# Fitting a minibinder to pyrroline-5-carboxylate reductase

This site on pyrroline-5-carboxylate reductase from Actinomycetes mixes greasy side chains, exposed backbone and a few charges. A binder must decide what to bury and what to leave in water. Every structure and every effect on binding described here is computed, not measured.

Target sequence: MKRIGIIGAGEIGRAIVTGLCDGDDEAPEVFLSPRGAGTAAELSGRFETVRVCAGNQEVVDRSEVVIIAVRGRDRHEALAGLRVDGGRTVVSVMAGVGIDDLRRTLATEAPLVRAIPLPAARERRSVTVTYPSHPVADSLFERLGGVLPVEDEAAFNVFSALTGSPR

Starting binder: SRRDEFLEEFLKELKHYIEETDGFGITDEDIDEAEKVLEKMPPDKRELFIEDFMEYFRERLEEEQ

This is the structural model for those sequences.
Amino acid sequence: MKRIGIIGAGEIGRAIVTGLCDGDDEAPEVFLSPRGAGTAAELSGRFETVRVCAGNQEVVDRSEVVIIAVRGRDRHEALAGLRVDGGRTVVSVMAGVGIDDLRRTLATEAPLVRAIPLPAARERRSVTVTYPSHPVADSLFERLGGVLPVEDEAAFNVFSALTGSPR
Amino acid sequence: SRRDEFLEEFLKELKHYIEETDGFGITDEDIDEAEKVLEKMPPDKRELFIEDFMEYFRERLEEEQ
């Protein structure tokens, strides 16, 4: 299983970590940003493979898949100066932040995937809409209940708008 | 192809919500594309997805009140 970083361990981050780590299968190593310290501390105390990093750059540096789960309005502060090389895969669960915006914000050559996991991911019962399809992201979300890749960001944005209250 | 009751209710609620909230620029064509995506899912997974999605959606509406 690839090493997984999560920047912004809110409720959806909690659901993803719980779904990945609380199953019958081997849990991946997970690296959490320190922001949201109560959630991060709880998850690292509950799961031996979950660790809290000192900052976002360490999360990236230790991870093969980086999940961006901050609110879209916080993306510039959270991601400022972050270096993400092309060997990693970035998965964004931020509503309202399109691929072009994310590419500009991160200034990276890494593959970028948008995803909408739902709270049922905690129980591995979330079918996650993704754009675009990518083997690394598809494998991750298949473990959490299924993946539904879409071919068009406009279609993705319909689903994203419905879940995107916190912009 | 045959629709189930869950898909029809979801599309009705989605369209109604978009009309009441200026739609964020979402068009009827966008809704049609989302329908095509949902129709590709196995029916049992589609039902679970719609239920989870609608629960999250209704929570958002309550927060806006």

The binder has 65 residues and three helices. Each round edits the parent sequence, meaning the best design so far. Edited positions always belong to the binder.

## Helix 1

Round 1. I18 in helix 1 has no reliable contacts, since the starting binder has no well-defined pose. Does I18F harm predicted binding?

Prediction: No, binding improves, and the edit is kept. F18 rests on target V158 and A161. The ring probably covers this nonpolar helix surface better than isoleucine can.

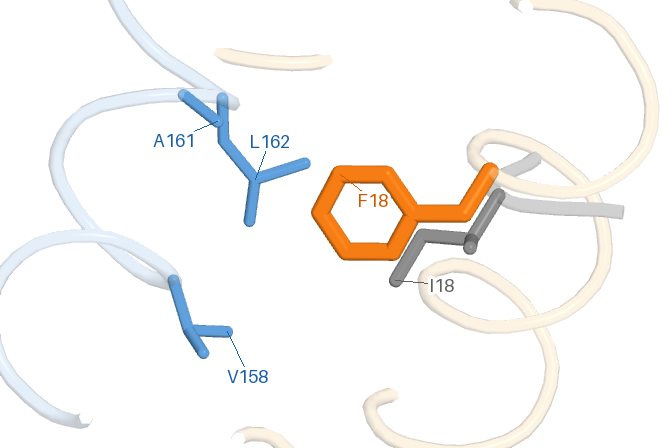
I18F beside target V158, A161 and L162, with the old side chain gray, the new one orange and target residues blue. Dashes in these pictures mark polar contacts in a single prediction; a bond that most other predictions lack is treated as absent in the text.

Round 2. L14 in helix 1 lies against target V158 and L162. Does L14Q strengthen the modelled grip?

Prediction: No, it weakens, and the pose becomes uncertain. A polar amide is probably a poor partner for two hydrocarbon side chains.

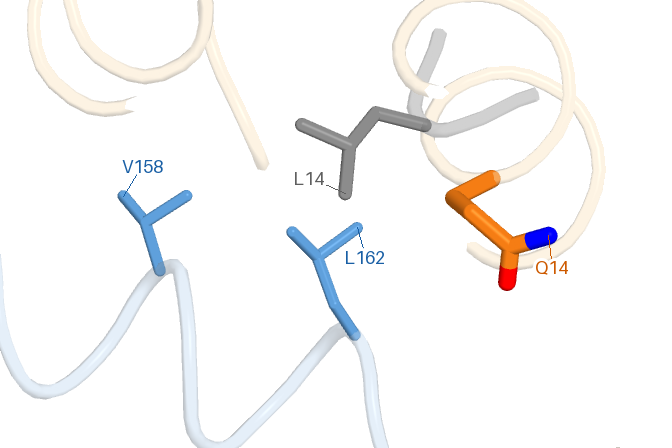
L14Q with target V158 and L162.

## Helices 2 and 3

Round 3. In helix 2, D30 grazes target A154, A155 and V158, and E33 sits near the similarly charged target D152. Y56 in helix 3 contacts target L118, P119 and T163. Is D30V+E33L+Y56W expected to improve on the parent sequence?

Prediction: No, it is a step backward, with no dependable pose. Removing the charge conflict is not enough here, and the three edits cannot be judged separately.

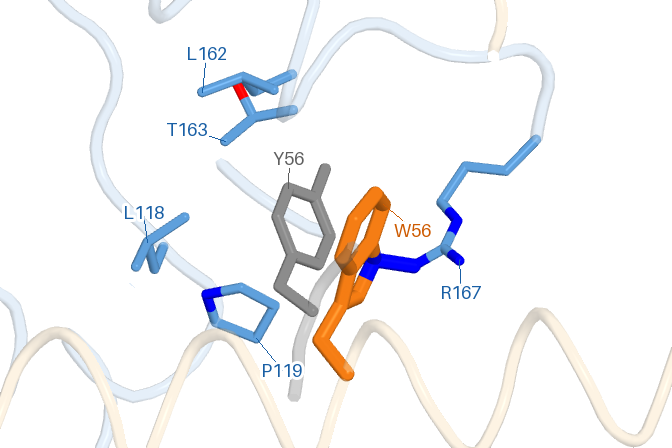
Y56W with target L118, P119, L162, T163 and R167.

Round 4. E63, at the end of helix 3, makes no lasting target contact. How does E63R alter the computed interaction?

Prediction: It is enhanced, and the edit is kept. R63 makes no lasting contact either, although binder R60 shifts its hydrogen bond from the backbone of target T163 to that of L162. The contacts do not clearly explain the gain.

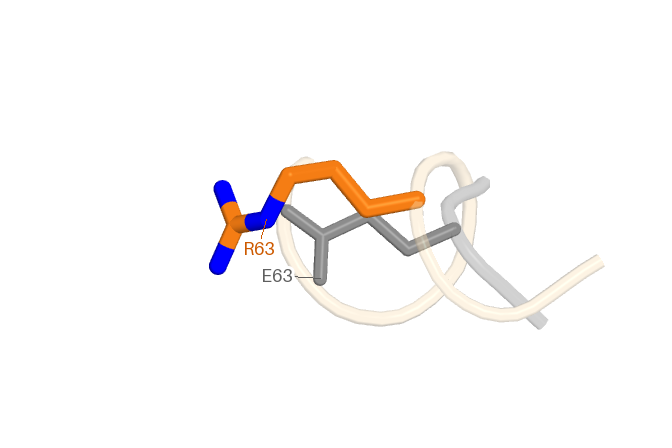
E63R, with no target residue close enough to draw.

Round 5. In helix 3, F53 contacts target L118, F159, L162 and T163; Y56 contacts L118, P119 and T163; and F57 contacts L162. Is F53W+Y56I+F57L favourable for predicted binding?

Prediction: Yes, strongly, and all three edits are kept. W53 adds target I116 to the old contacts, I56 lies on L118 and L162, and L57 skims L162. Binder R60 gains a hydrogen bond to the target's G164 backbone. A larger ring with smaller neighbours may fit better, but no single edit can take the credit.

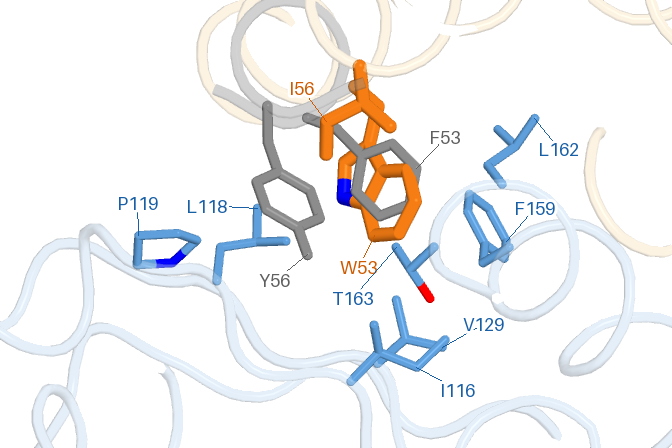
F53W+Y56I with target I116, L118, P119, V129, F159, L162 and T163.

Round 6. L57 only skims target L162. Does L57E damage predicted binding?

Prediction: It does, severely, and no clear pose remains. Even a light contact may sit where a charge cannot stay hydrated. The leucine may also support the binder's fold.

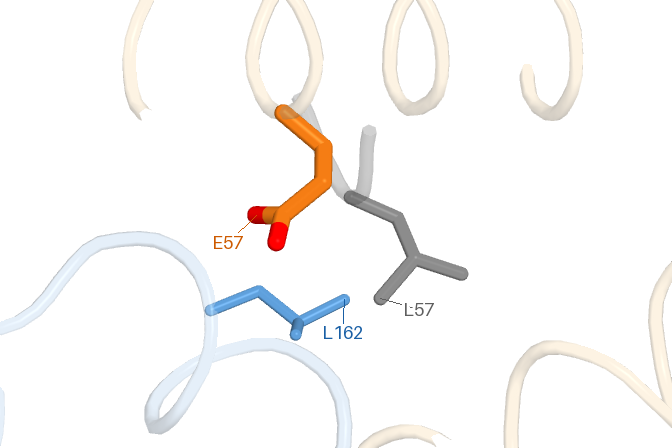
L57E beside target L162, with the variant laid onto the parent's pose.

## Along helix 2

Round 7. D30 rests on target A154. Does D30F tighten the modelled hold?

Prediction: No, it becomes much weaker. F30 reaches target A155, V158 and F159, but binder L14 loses V158 and L162, and binder F18 trades A161 for V158. The bulky ring seems to make its contacts by disturbing those of helix 1.

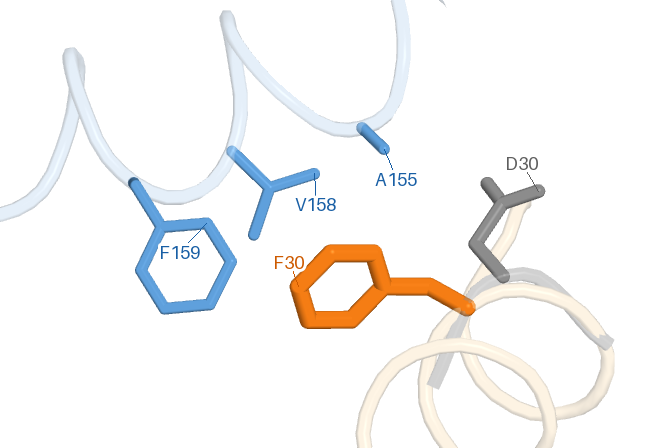
D30F with target A155, V158 and F159, the old binder laid onto the new pose.

Round 8. V37 lies on target L148 and V150. Is V37K expected to beat the parent sequence?

Prediction: No, it is a large step backward. K37 forms a salt bridge with target E151 but leaves both nonpolar partners. Binder A34 also loses target V158, and binder L38 loses F159. The ion pair apparently cannot repay the lost packing.

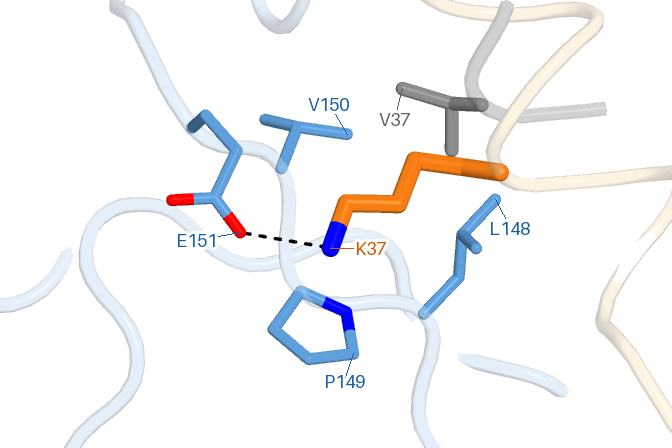
V37K with target L148, P149, V150 and E151.

## Around target V158, F159 and L162

Round 9. Y17 in helix 1 contacts target L162, and R60 in helix 3 hydrogen-bonds to the backbone of target L162 and G164. What does Y17W+R60A do to the computed interaction?

Prediction: It is greatly diminished. W17 covers A161 and L162, while A60 merely brushes L162. Losing the hydrogen bonds is a plausible cause, though the larger ring may contribute.

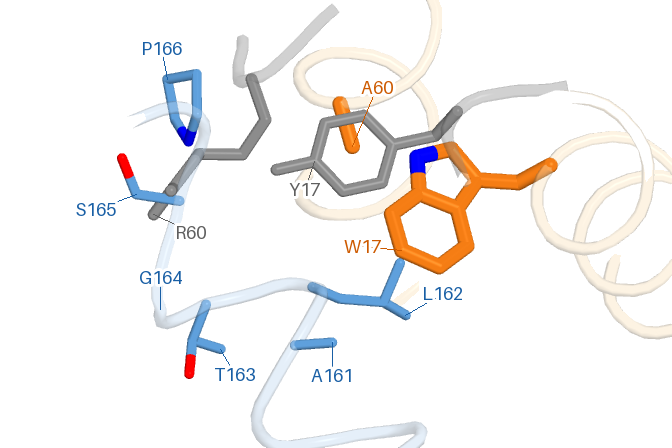
Y17W+R60A with target A161, L162, T163, G164, S165 and P166.

Round 10. L38 in helix 2 sits against target F159. Is L38V favourable for modelled binding?

Prediction: It is about neutral, so the parent sequence stands. V38 only grazes target L148 and F159, which suggests that close packing here adds little.

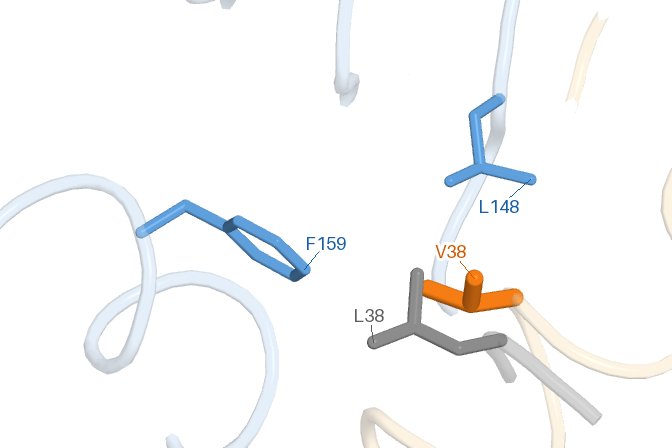
L38V with target L148 and F159.

Round 11. F10 in helix 1 brushes target F159, E33 contacts target A155 near D152, and D52 in helix 3 grazes target L118 and R125. Does F10S+E33Q+D52W hurt predicted binding?

Prediction: It does, badly, leaving the pose unresolved. Serine might hollow out the binder's core, or tryptophan might crowd the interface, but the edits are not tested apart.

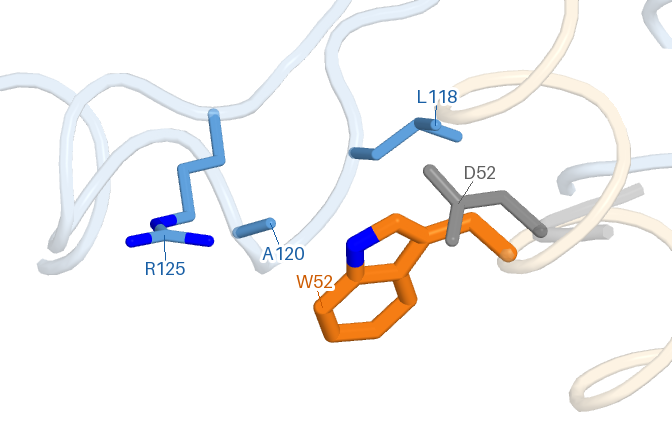
D52W with target L118, A120 and R125.

Round 12. F18 contacts target A161, I31 in helix 2 contacts target V158, and L57 skims target L162. Does F18V+I31F+L57I strengthen the modelled grip?

Prediction: No, it weakens greatly. F31 keeps V158 and I57 settles against L162, but V18 has no persistent contact. Too short a side chain at 18 would agree with round 1, although the other edits may share the blame.

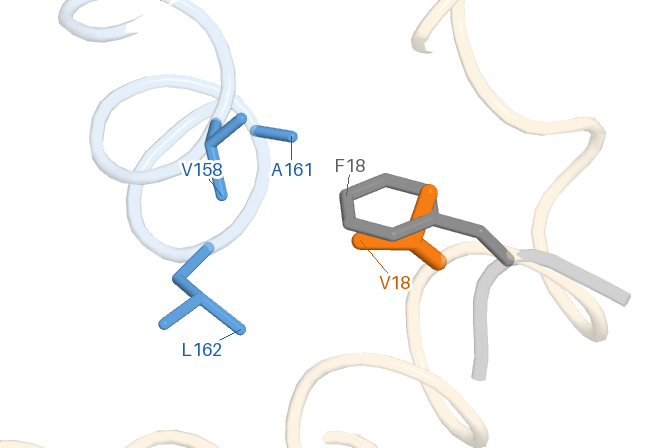
F18V with target V158, A161 and L162.

Round 13. F10 brushes target F159, and I31 rests on target V158. Is F10Y+I31K a predicted improvement?

Prediction: No, it falls far behind and has no reliable pose. Both edits bring polar groups toward a greasy surface, and either could be responsible.

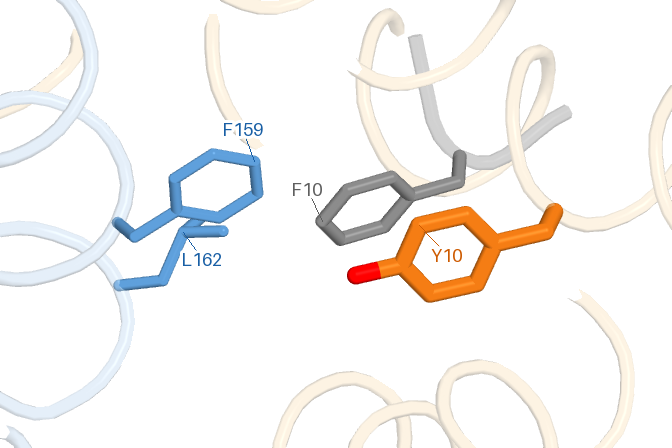
F10Y with target F159 and L162.

## The target helix and nearby strands

Round 14. In helix 2, D30 contacts target A154, and A34 contacts target V158 and F159. How does D30A+A34V change the computed interaction?

Prediction: It is enhanced, and both edits are kept. A30 stays on A154 and V34 adds A155, although binder L14 loses L162 and binder L38 loses F159. Shedding a charge and modestly enlarging a nonpolar side chain may both suit this close approach of helices. Their separate effects are unknown.

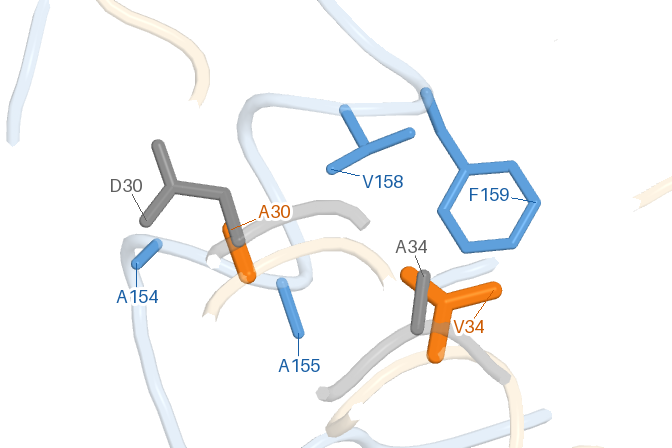
D30A+A34V with target A154, A155, V158 and F159.

Round 15. Y17 lies on target L162. Is Y17F favourable for predicted binding?

Prediction: It makes little difference and is not kept. F17 still contacts L162, which binder L14 regains and binder F18 loses. The tyrosine hydroxyl appears dispensable.

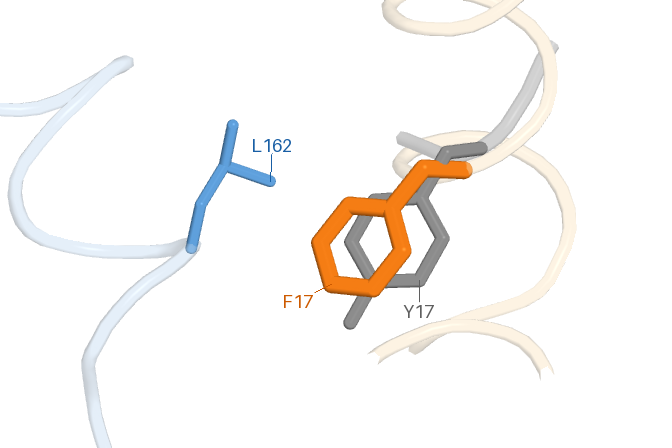
Y17F with target L162.

Round 16. F49 in helix 3 contacts target V127, V129, L148 and F159. Does F49L damage modelled binding?

Prediction: No, binding is roughly stable, and the parent sequence stays. L49 keeps only V127 and L148, while binder K45 gains a hydrogen bond to the target's G145 backbone. That bond may offset the lost packing, or leucine may simply be enough.

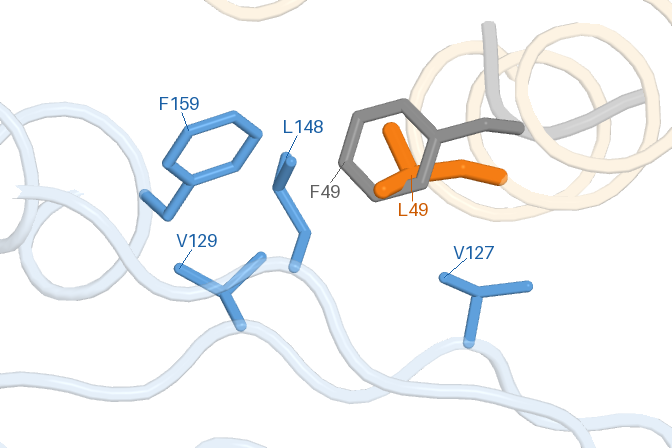
F49L with target V127, V129, L148 and F159.

Round 17. V37 lies on target L148 and V150, and L38 grazes L148. Does V37R+L38I strengthen the predicted hold?

Prediction: No, it stays about level, and neither edit is kept. I38 still grazes L148. R37 retains L148 and V150 and hydrogen-bonds to the target's P149 backbone. Compared with lysine in round 8, this suggests that a charge is tolerable if the packing survives, though the parent sequence and residue 38 also differ.

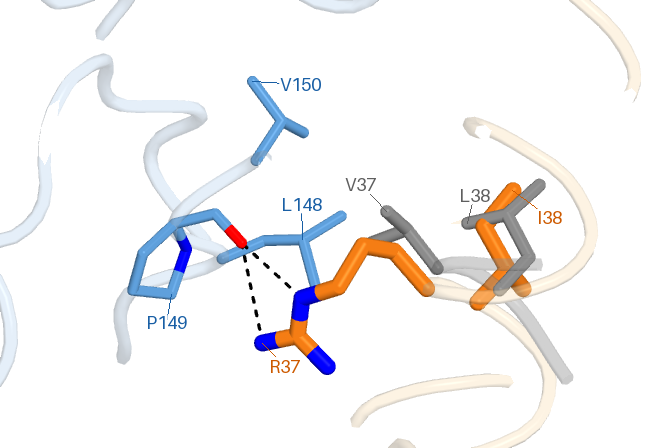
V37R+L38I with target L148, P149 and V150.

## The whole interface

The best design comes from round 14 and carries I18F+D30A+A34V+F53W+Y56I+F57L+E63R. It has a confidently modelled interface and is predicted to bind far better than the starting binder.

Final binder: SRRDEFLEEFLKELKHYFEETDGFGITDEAIDEVEKVLEKMPPDKRELFIEDWMEILRERLEREQ

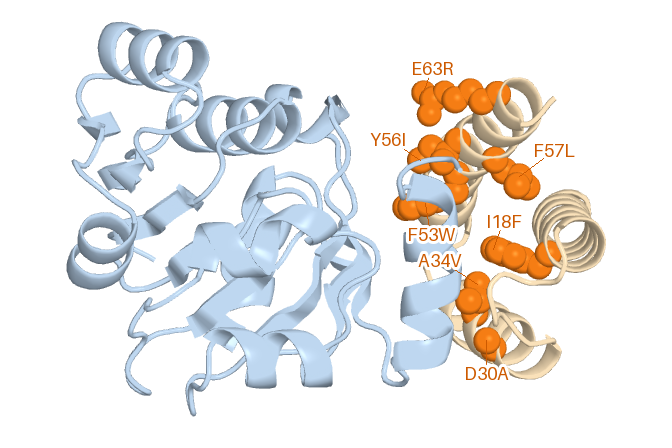
The final complex, with the target pale blue, the binder pale orange and side chains that differ from the start as orange spheres.

The predictions favor nonpolar cover for the target helix bearing V158, F159 and L162. Binder helix 1 supplies leucine at 14 and rings at 17 and 18, while I26 in the following loop meets target N157 and V158. Helix 2 does best with compact side chains, A30, I31 and V34, and with a residue at 37 that stays on target L148 and V150.

In helix 3, the favored set is W53, reaching target I116 and F159, with the smaller I56 and L57 against target L162. Binder R60 adds hydrogen bonds to the backbone of target A161, L162 and G164. Arginine at 63 is favored without any steady contact, and positions 38 and 49 tolerate smaller nonpolar side chains.

The predictions argue against glutamine at 14, a negative charge at 57, a bulky ring at 30, and a salt bridge at 37 bought at the cost of packing. Less certainly, because the evidence comes from combined edits, they discourage polar groups at 10 and 31 and short side chains at 18 and 60.